# Nanobody design against an Alloalcanivorax NTF2 family protein

The target was a nuclear transport factor 2 (NTF2) family protein from Alloalcanivorax.

Target sequence: MRDIRRWARLTAYCLLVALQPLLTGCETPPPEAALREAVAELESGLEGGDVGAVMDRLAADFRYRDLDRKAAGRRLVGVFLRYPKRQVSFLNVQVSLDPVTLREAEVTFNALVWGGRATLPEDADSFRVRSRWREAGGDWVLVDLEARGLSE

Starting nanobody, numbered sequentially along the chain: QLQLQESGPGLVKPSETLSLTCTVSGGSVRAILSIWGWIRQPPGKGLEWIGHIDSSGTTNYNPSLENRVTISVDTSKNQFSLKLSSVTAADTAVYYCARGYLITGSPYYFDYRGQGTLVTVSS

Folding the sequences together gives this model.
């Protein structure tokens, strides 16, 4: 009985001490891995129609052409209402971090979007996307993008 | 490769209906982020946006023309069309079909257009 209590207390203490560095380290992942996760969350939010999740990934100063963050949000709501069943796939995701700061990046990818009456991949909208991202406090947000429709 | 080809009569009499068709190849009128539109350029003037349609059949028209314009899509032929009723000489222009995207900030922005077709309104 005495050895079991000591062993259980020592085991619990060793596990708590060993877990603290891992928990702290897990809250600050490497910049590229965190950015790829943010990009995947954007993709998932667009596919799921989660306006809140998408908007949370847009910088306060976000711009796309003549749209600011608020106007882009209104456009997303309109698209999600009109096309409630949609598929979104980001392909060939390439990340280029600013080598000095590691807090700014360019992410390029191909985006495929289909759904509704466009049930076949052949009917998808295809885009080449160049996006600029910024990091603050461990969160990556989209600052702006250029999207060019692909001609076959 | 995306290609857009306008077709229809080059001469229309006053008070009649101008009717044009755009045949889409290398893309699909069913694509849910695409919009399909018409623009025109009267002789010696700038481009004028006429309107567009998306895959759901939702249309947006230039307010100055909206009482005379109908844009429709035929998914089985991969085509979309323009009808402009009660034409006058002021409707003489080069007409272009065009492709844009639903999430652009400007309804006038098209990233691809056809070669254009001249339509003359004359007696």
């Amino acid at each position: 009985m005495r050895d079991i209590r000591r062993w259980a207390r020592l085991t619990a203490y060793c596990l708590l001490v060993a877990l603290q560095p891992l928990l702290t380290g897990c809250e600050t992942p490497p910049p590229e891995a965190a950015l790829r996760e943010a990009v995947a969350e954007l993709e998932s939010g667009l596919e799921g129609g989660d306006v809140g999740a998408v908007m949370d990934r847009l910088a306060a100063d976000f711009r796309y052409r003549d749209l600011d963050r608020k106007a882009a949000g209104r456009r997303l709501v309109g698209v999600f209402l009109r096309y409630p069943k949609r598929q979104v796939s980001f392909l060939n995701v390439q990340v280029s971090l600013d080598p000095v700061t590691l807090r700014e990046a360019e992410v390029t990818f191909n985006a495929l979007v289909w759904g509704g009456r466009a049930t076949l991949p052949e009917d998808a909208d295809s885009f080449r996307v160049r996006s600029r991202w910024r990091e603050a406090g461990g969160d990556w947000v989209l600052v702006d993008l250029e999207a060019r429709g692909l001609s076959e | 490769q995306l290609q857009l080809q306008e077709s229809g009569p080059g001469l229309v009499k006053p008070s009649e209906t101008l009717s044009l068709t755009c045949t889409v190849s290398g893309g699909s009128v069913r694509a849910i982020l695409s919009i399909w539109g018409w623009i025109r350029q009267p002789p010696g003037k700038g481009l004028e946006w006429i309107g567009h349609i998306d895959s759901s059949g939702t249309t947006n028209y230039n307010p100055s023309l909206e009482n005379r314009v109908t844009i429709s899509v035929d998914t089985s032929k991969n085509q979309f069309s323009l009808k402009l009723s009660s034409v006058t000489a002021a409707d003489t222009a080069v007409y272009y079909c065009a492709r844009g995207y639903l999430i652009t900030g400007s309804p006038y922005y098209f990233d691809y257009r056809g070669q254009g077709t001249l339509v003359t309104v004359s007696s």

Every structure and binding outcome here was computed, and nothing was measured.

## I32F/T58I/T104L

The binder's I32, in CDR1, lay against target Y83, V113, W114 and G115. Its T58, in CDR2, grazed target R82, and its T104, in CDR3, made a backbone hydrogen bond to target R75.

Together, I32F/T58I/T104L were predicted to improve binding, and the mutant became the running best. F32 added target R86 and G116 while leaving V113, and I58 made no lasting contact. L104 settled against target F127, A147 and R148, its backbone now bonding to Y64 and R65. The larger nonpolar side chains at 32 and 104 probably buried more surface, though no edit could be credited alone.

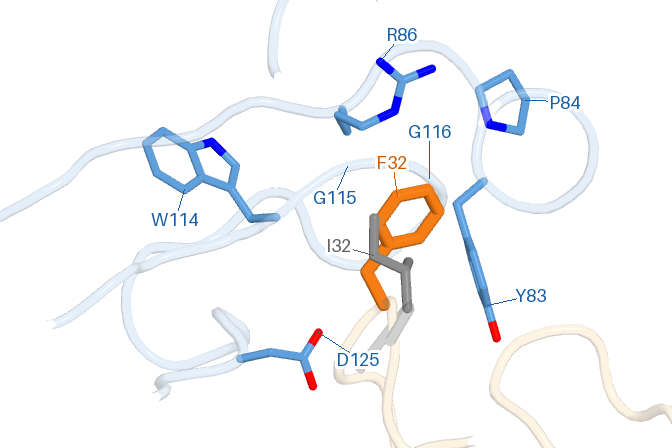
I32F beside target Y83, P84, R86, W114, G115, G116 and D125, with the old side chain gray, the new one orange and target residues blue. Throughout, dashed lines are the polar contacts of just the one model drawn; the text counts only contacts that most of the models share.

## S28N/D111H

S28N replaced a CDR1 serine that hydrogen-bonded to target D123, and D111H a CDR3 aspartate that bonded to the backbone of target G149.

The mutant scored far below the running best and could not be placed reliably on the target. Hydrogen bonds depend on reach and direction, so either replacement may have broken one.

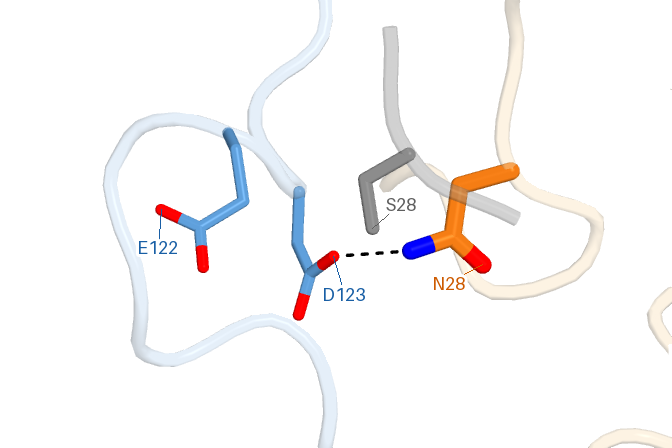
S28N near target E122 and D123.

## A31M/S55V

These edits enlarged two small binder residues. A31, in CDR1, had brushed target A118, D123 and D125, while S55, in CDR2, had just reached target R117.

The calculation strongly disfavored the pair and gave no trustworthy complex. One or both sites may have lacked room for a bigger hydrophobic group among the charged neighbors.

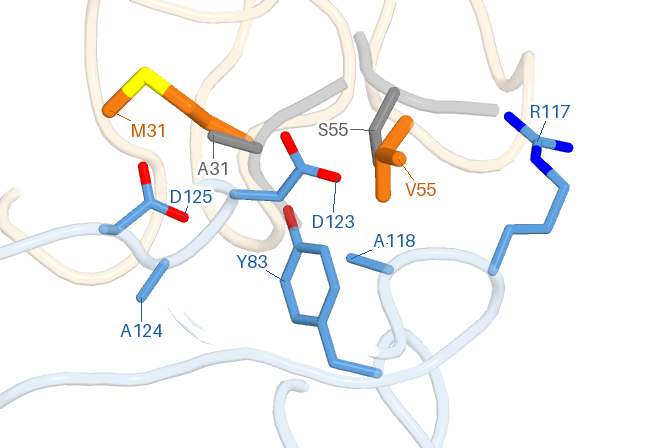
A31M and S55V with target Y83, R117, A118, D123 and D125.

## F32I/L104T

F32I/L104T restored two starting residues. Binder F32 had touched target Y83, R86 and W114 through G116, and binder L104 had covered target F127, A147 and R148.

This was expected to reduce affinity, so the running best stood. I32 lacked the contacts with target R86, G115 and G116, while T104 left the F127 patch and resumed its backbone bond to target R75. Since binder I58 remained, the earlier gain apparently depended on position 32, position 104 or both.

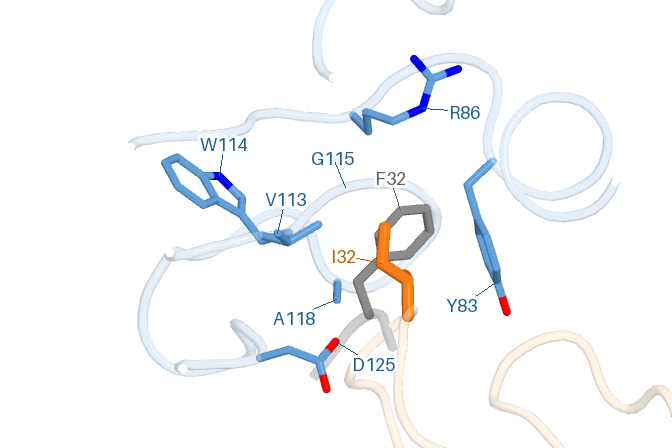
F32I among target Y83, R86, V113, W114, G115 and D125.

## Y101R/L104D/Y112S

All three edits fell in CDR3. Binder Y101 had rested on target D125, F127 and G149, sharing F127 with binder L104, whereas binder Y112 had no regular partner.

The combination was predicted to impair binding severely, and its placement was uncertain. Putting charges against the target's F127 ring was a plausible cause, since burying them costs favorable interactions with water.

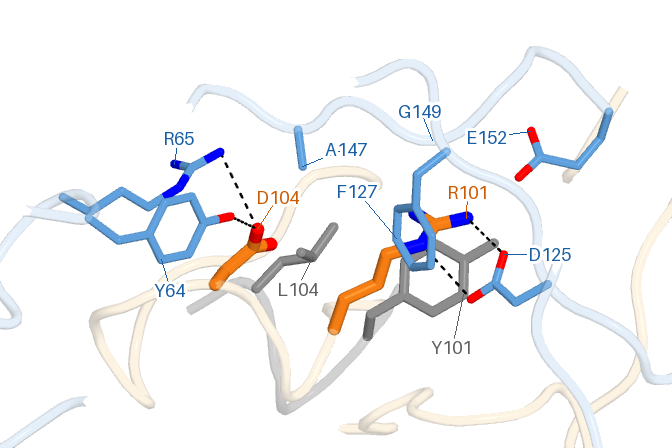
L104D and Y101R with target Y64, R65, D125, F127, A147 and G149.

## L104H

L104H changed only the CDR3 leucine that lay on target F127, A147 and R148.

A large loss of affinity was expected, and no dependable binding geometry emerged. Histidine is flat and polar, and probably matched this patch less well than leucine. That reading also fitted the mutants carrying the polar threonine or aspartate here.

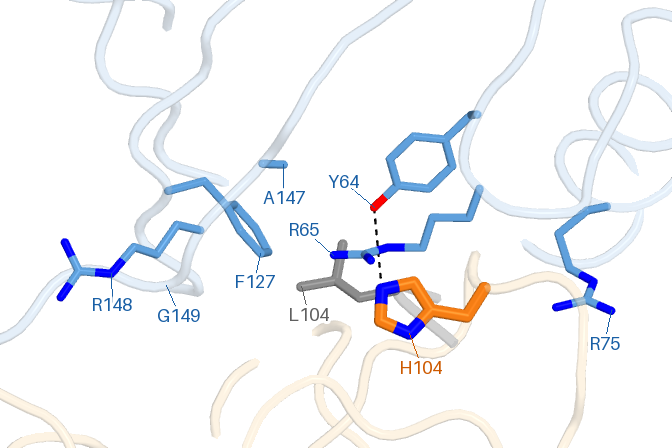
L104H near target Y64, R65, R75, F127, A147 and R148.

## N60K

N60K put a positive charge at a CDR2 position with no persistent target contact.

The mutant scored about level with the running best and was not carried forward. The lysine found no steady partner either, which suggested that it remained in solvent.

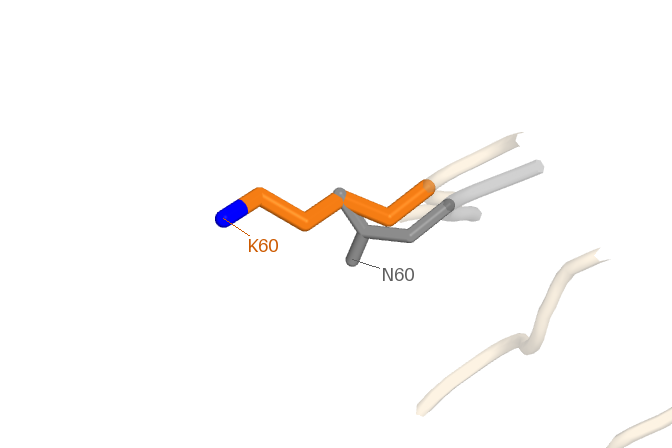
N60K, with no target residue close enough to be drawn.

## S28K/A31K/F32V

Within CDR1, S28 had hydrogen-bonded to target D123, A31 had skimmed target A118, D123 and D125, and F32 had occupied the site around target Y83 and W114.

S28K/A31K/F32V was heavily disfavored by the calculation, leaving no credible contacts to inspect. Nearby target acids were evidently not enough to make the combination work. The lysines may have been too long, or valine too short to replace the ring.

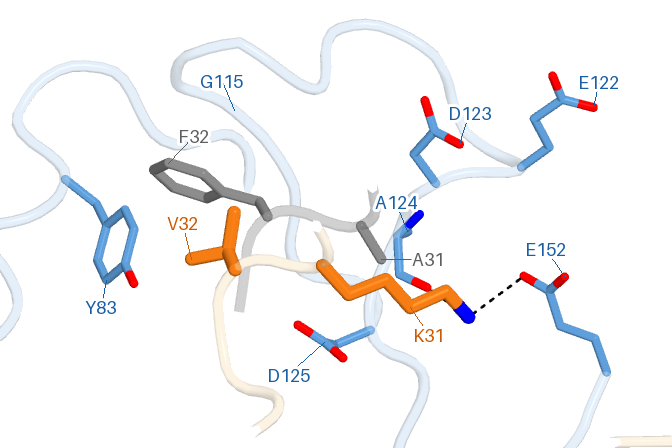
F32V and A31K with target Y83, G115, E122, D123 and D125.

## F32I/S55G

F32I removed the binder's ring from beside target Y83, R86 and W114, and S55G removed a CDR2 side chain at the edge of target R117.

Predicted binding was essentially unchanged, and neither edit was kept. I32 still touched target Y83 and W114, with backbone bonds to Y83 and D125, while G55 formed a backbone bond to target R117. Either isoleucine was adequate with binder L104 present, or the flexible glycine offset a loss.

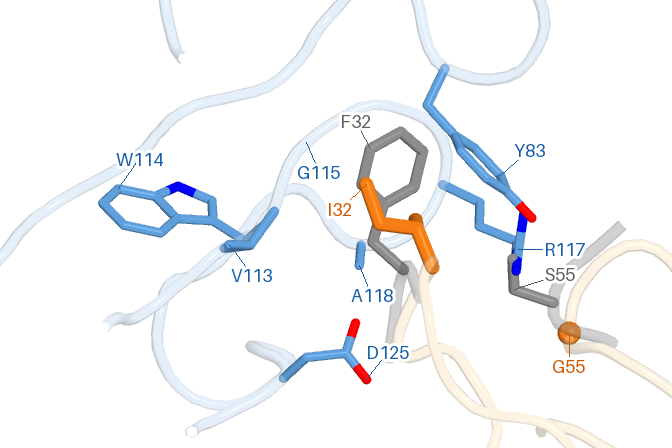
F32I and S55G beside target Y83, W114, R117 and D125.

## F32Y/G105A

F32Y added a hydroxyl to the CDR1 ring lying against target Y83, R86 and W114 through G116. G105A added a methyl at a CDR3 position that faintly touched target R65.

The pair scored above the running best and replaced it. Y32 kept the ring's contacts, reached target K85 and hydrogen-bonded to its backbone. A105 only grazed target R65 and R75, and binder S28 lost its hydrogen bond to target D123. The hydroxyl may have anchored the ring, and alanine may have stiffened CDR3, but their effects were not separated.

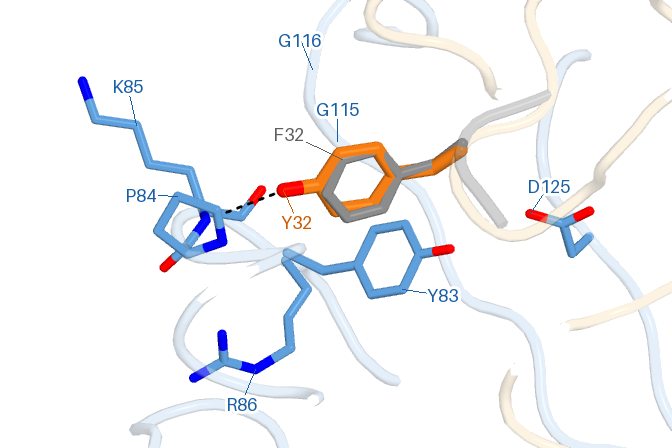
F32Y with target Y83, P84, K85, R86, G115 and G116.

## Y32F/N60D/Y101L

Y32F removed the binder hydroxyl that bonded to target K85. N60D altered a CDR2 residue now just within reach of target R82, and Y101L replaced the CDR3 ring on target D125, F127 and G149.

Affinity was expected to fall sharply, and the complex could not be modelled with confidence. Because phenylalanine at 32 had been tolerated earlier, suspicion fell on the other edits, particularly the loss of aromatic surface at binder position 101.

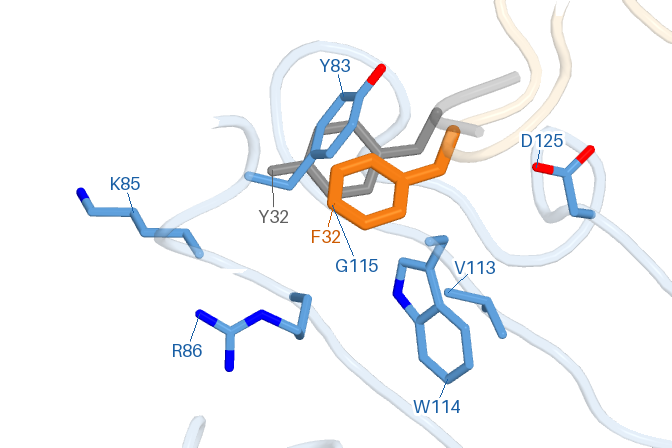
Y32F near target Y83, K85, R86, W114 and G115.

## Y32V

Y32V alone shortened the CDR1 side chain that spanned target Y83, K85, R86 and W114 through G116.

It scored far below the running best, with no convincing docked arrangement. Valine was probably too small to bridge these target segments. Branching alone seemed a poor explanation, because the similarly branched isoleucine had been accommodated.

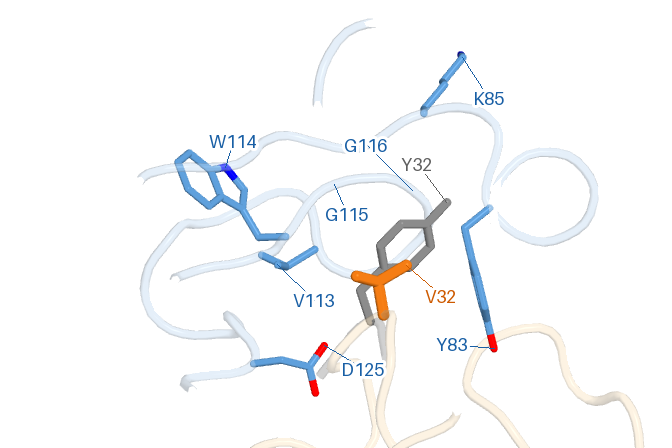
Y32V among target Y83, K85, V113, W114, G115 and G116.

## Y108D

Y108D exchanged a CDR3 tyrosine that had no stable target contact for an aspartate.

The calculation favored this mutant, which became the running best. D108 also stayed clear of the target, so contacts did not explain the gain. An effect on loop shape or longer-range electrostatics was possible.

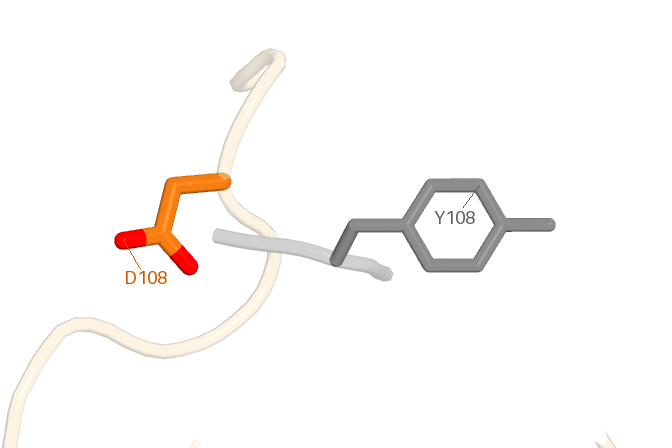
Y108D, with the old binder laid onto the new pose and no target residue near enough to be drawn.

## S28K/R30N/L33Y

In CDR1, S28 had touched target D123, and R30 had formed a salt bridge with it. Binder L33 had nestled among target Y83, V113, D125 and F127.

S28K/R30N/L33Y was predicted to impair binding greatly, and the new contacts could not be established. Losing the salt bridge or crowding the leucine's site could each have been responsible. So could the lysine, which had also appeared in an earlier disfavored mutant.

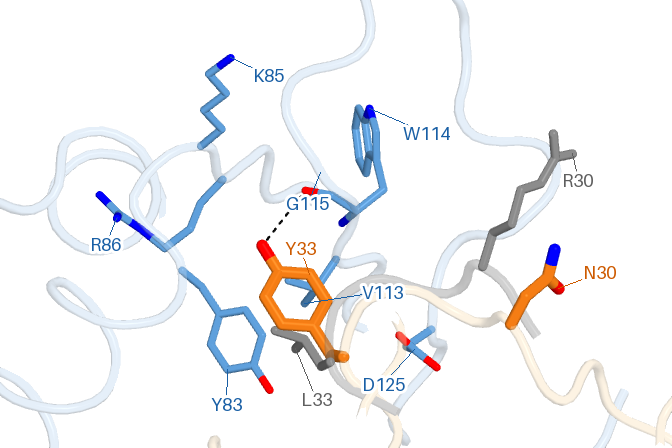
L33Y and R30N with target Y83, K85, R86, V113, W114 and D125.

## R99N

R99N shortened a CDR3 arginine that hydrogen-bonded to the backbone of target L150.

The edit was expected to reduce affinity and was dropped. N99 held no steady contact, probably because it could not reach as far. A new bond from binder Y112 to the backbone of target G149 apparently did not compensate.

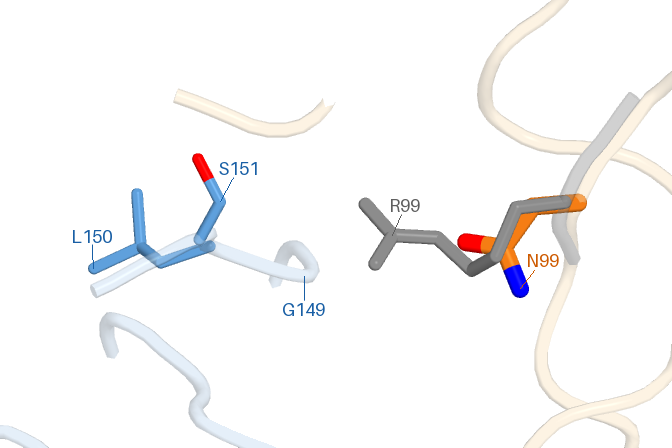
R99N beside target G149, L150 and S151.

## I32Y/T58I/T104L/G105A/Y108D

The overall best design carried these five edits and scored far above the start. In its confidently predicted interface, binder Y32 bonded to the backbone of target P84 rather than K85, and binder A105 rested against target Y64 and R75.

Final sequence: QLQLQESGPGLVKPSETLSLTCTVSGGSVRAYLSIWGWIRQPPGKGLEWIGHIDSSGITNYNPSLENRVTISVDTSKNQFSLKLSSVTAADTAVYYCARGYLILASPDYFDYRGQGTLVTVSS

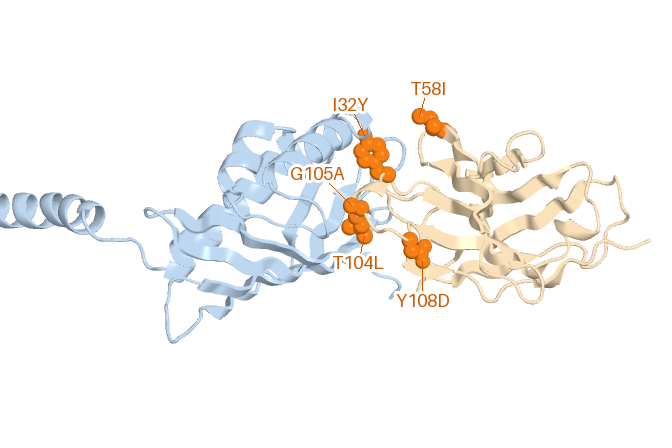
The whole final complex, with the target pale blue, the binder pale orange and side chains that differ from the start as orange spheres.

The predictions favored an interface carried mainly by CDR1 and CDR3. Binder position 32 called for a large side chain against target Y83 and W114, with tyrosine also offering a bond to the target's backbone. Leucine was preferred at binder position 104, where it joined binder L33 and Y101 around target F127.

Polar contacts framed this core. Binder R99 reached the backbone of target L150 and was favored over asparagine. The best model also retained salt bridges from binder R30 and D54 to target D123 and R82, respectively, and backbone bonds from binder residues 32 to 34 to target D125, although these were not tested individually. Away from the contacts, aspartate was favored over tyrosine at binder position 108.

The calculations argued most directly against valine at binder position 32, histidine at 104 and asparagine at 99. On weaker evidence from combined edits, they also discouraged other polar residues at 104, larger side chains at 28, 31, 33 and 55, and replacing the binder's R30, Y101 or D111.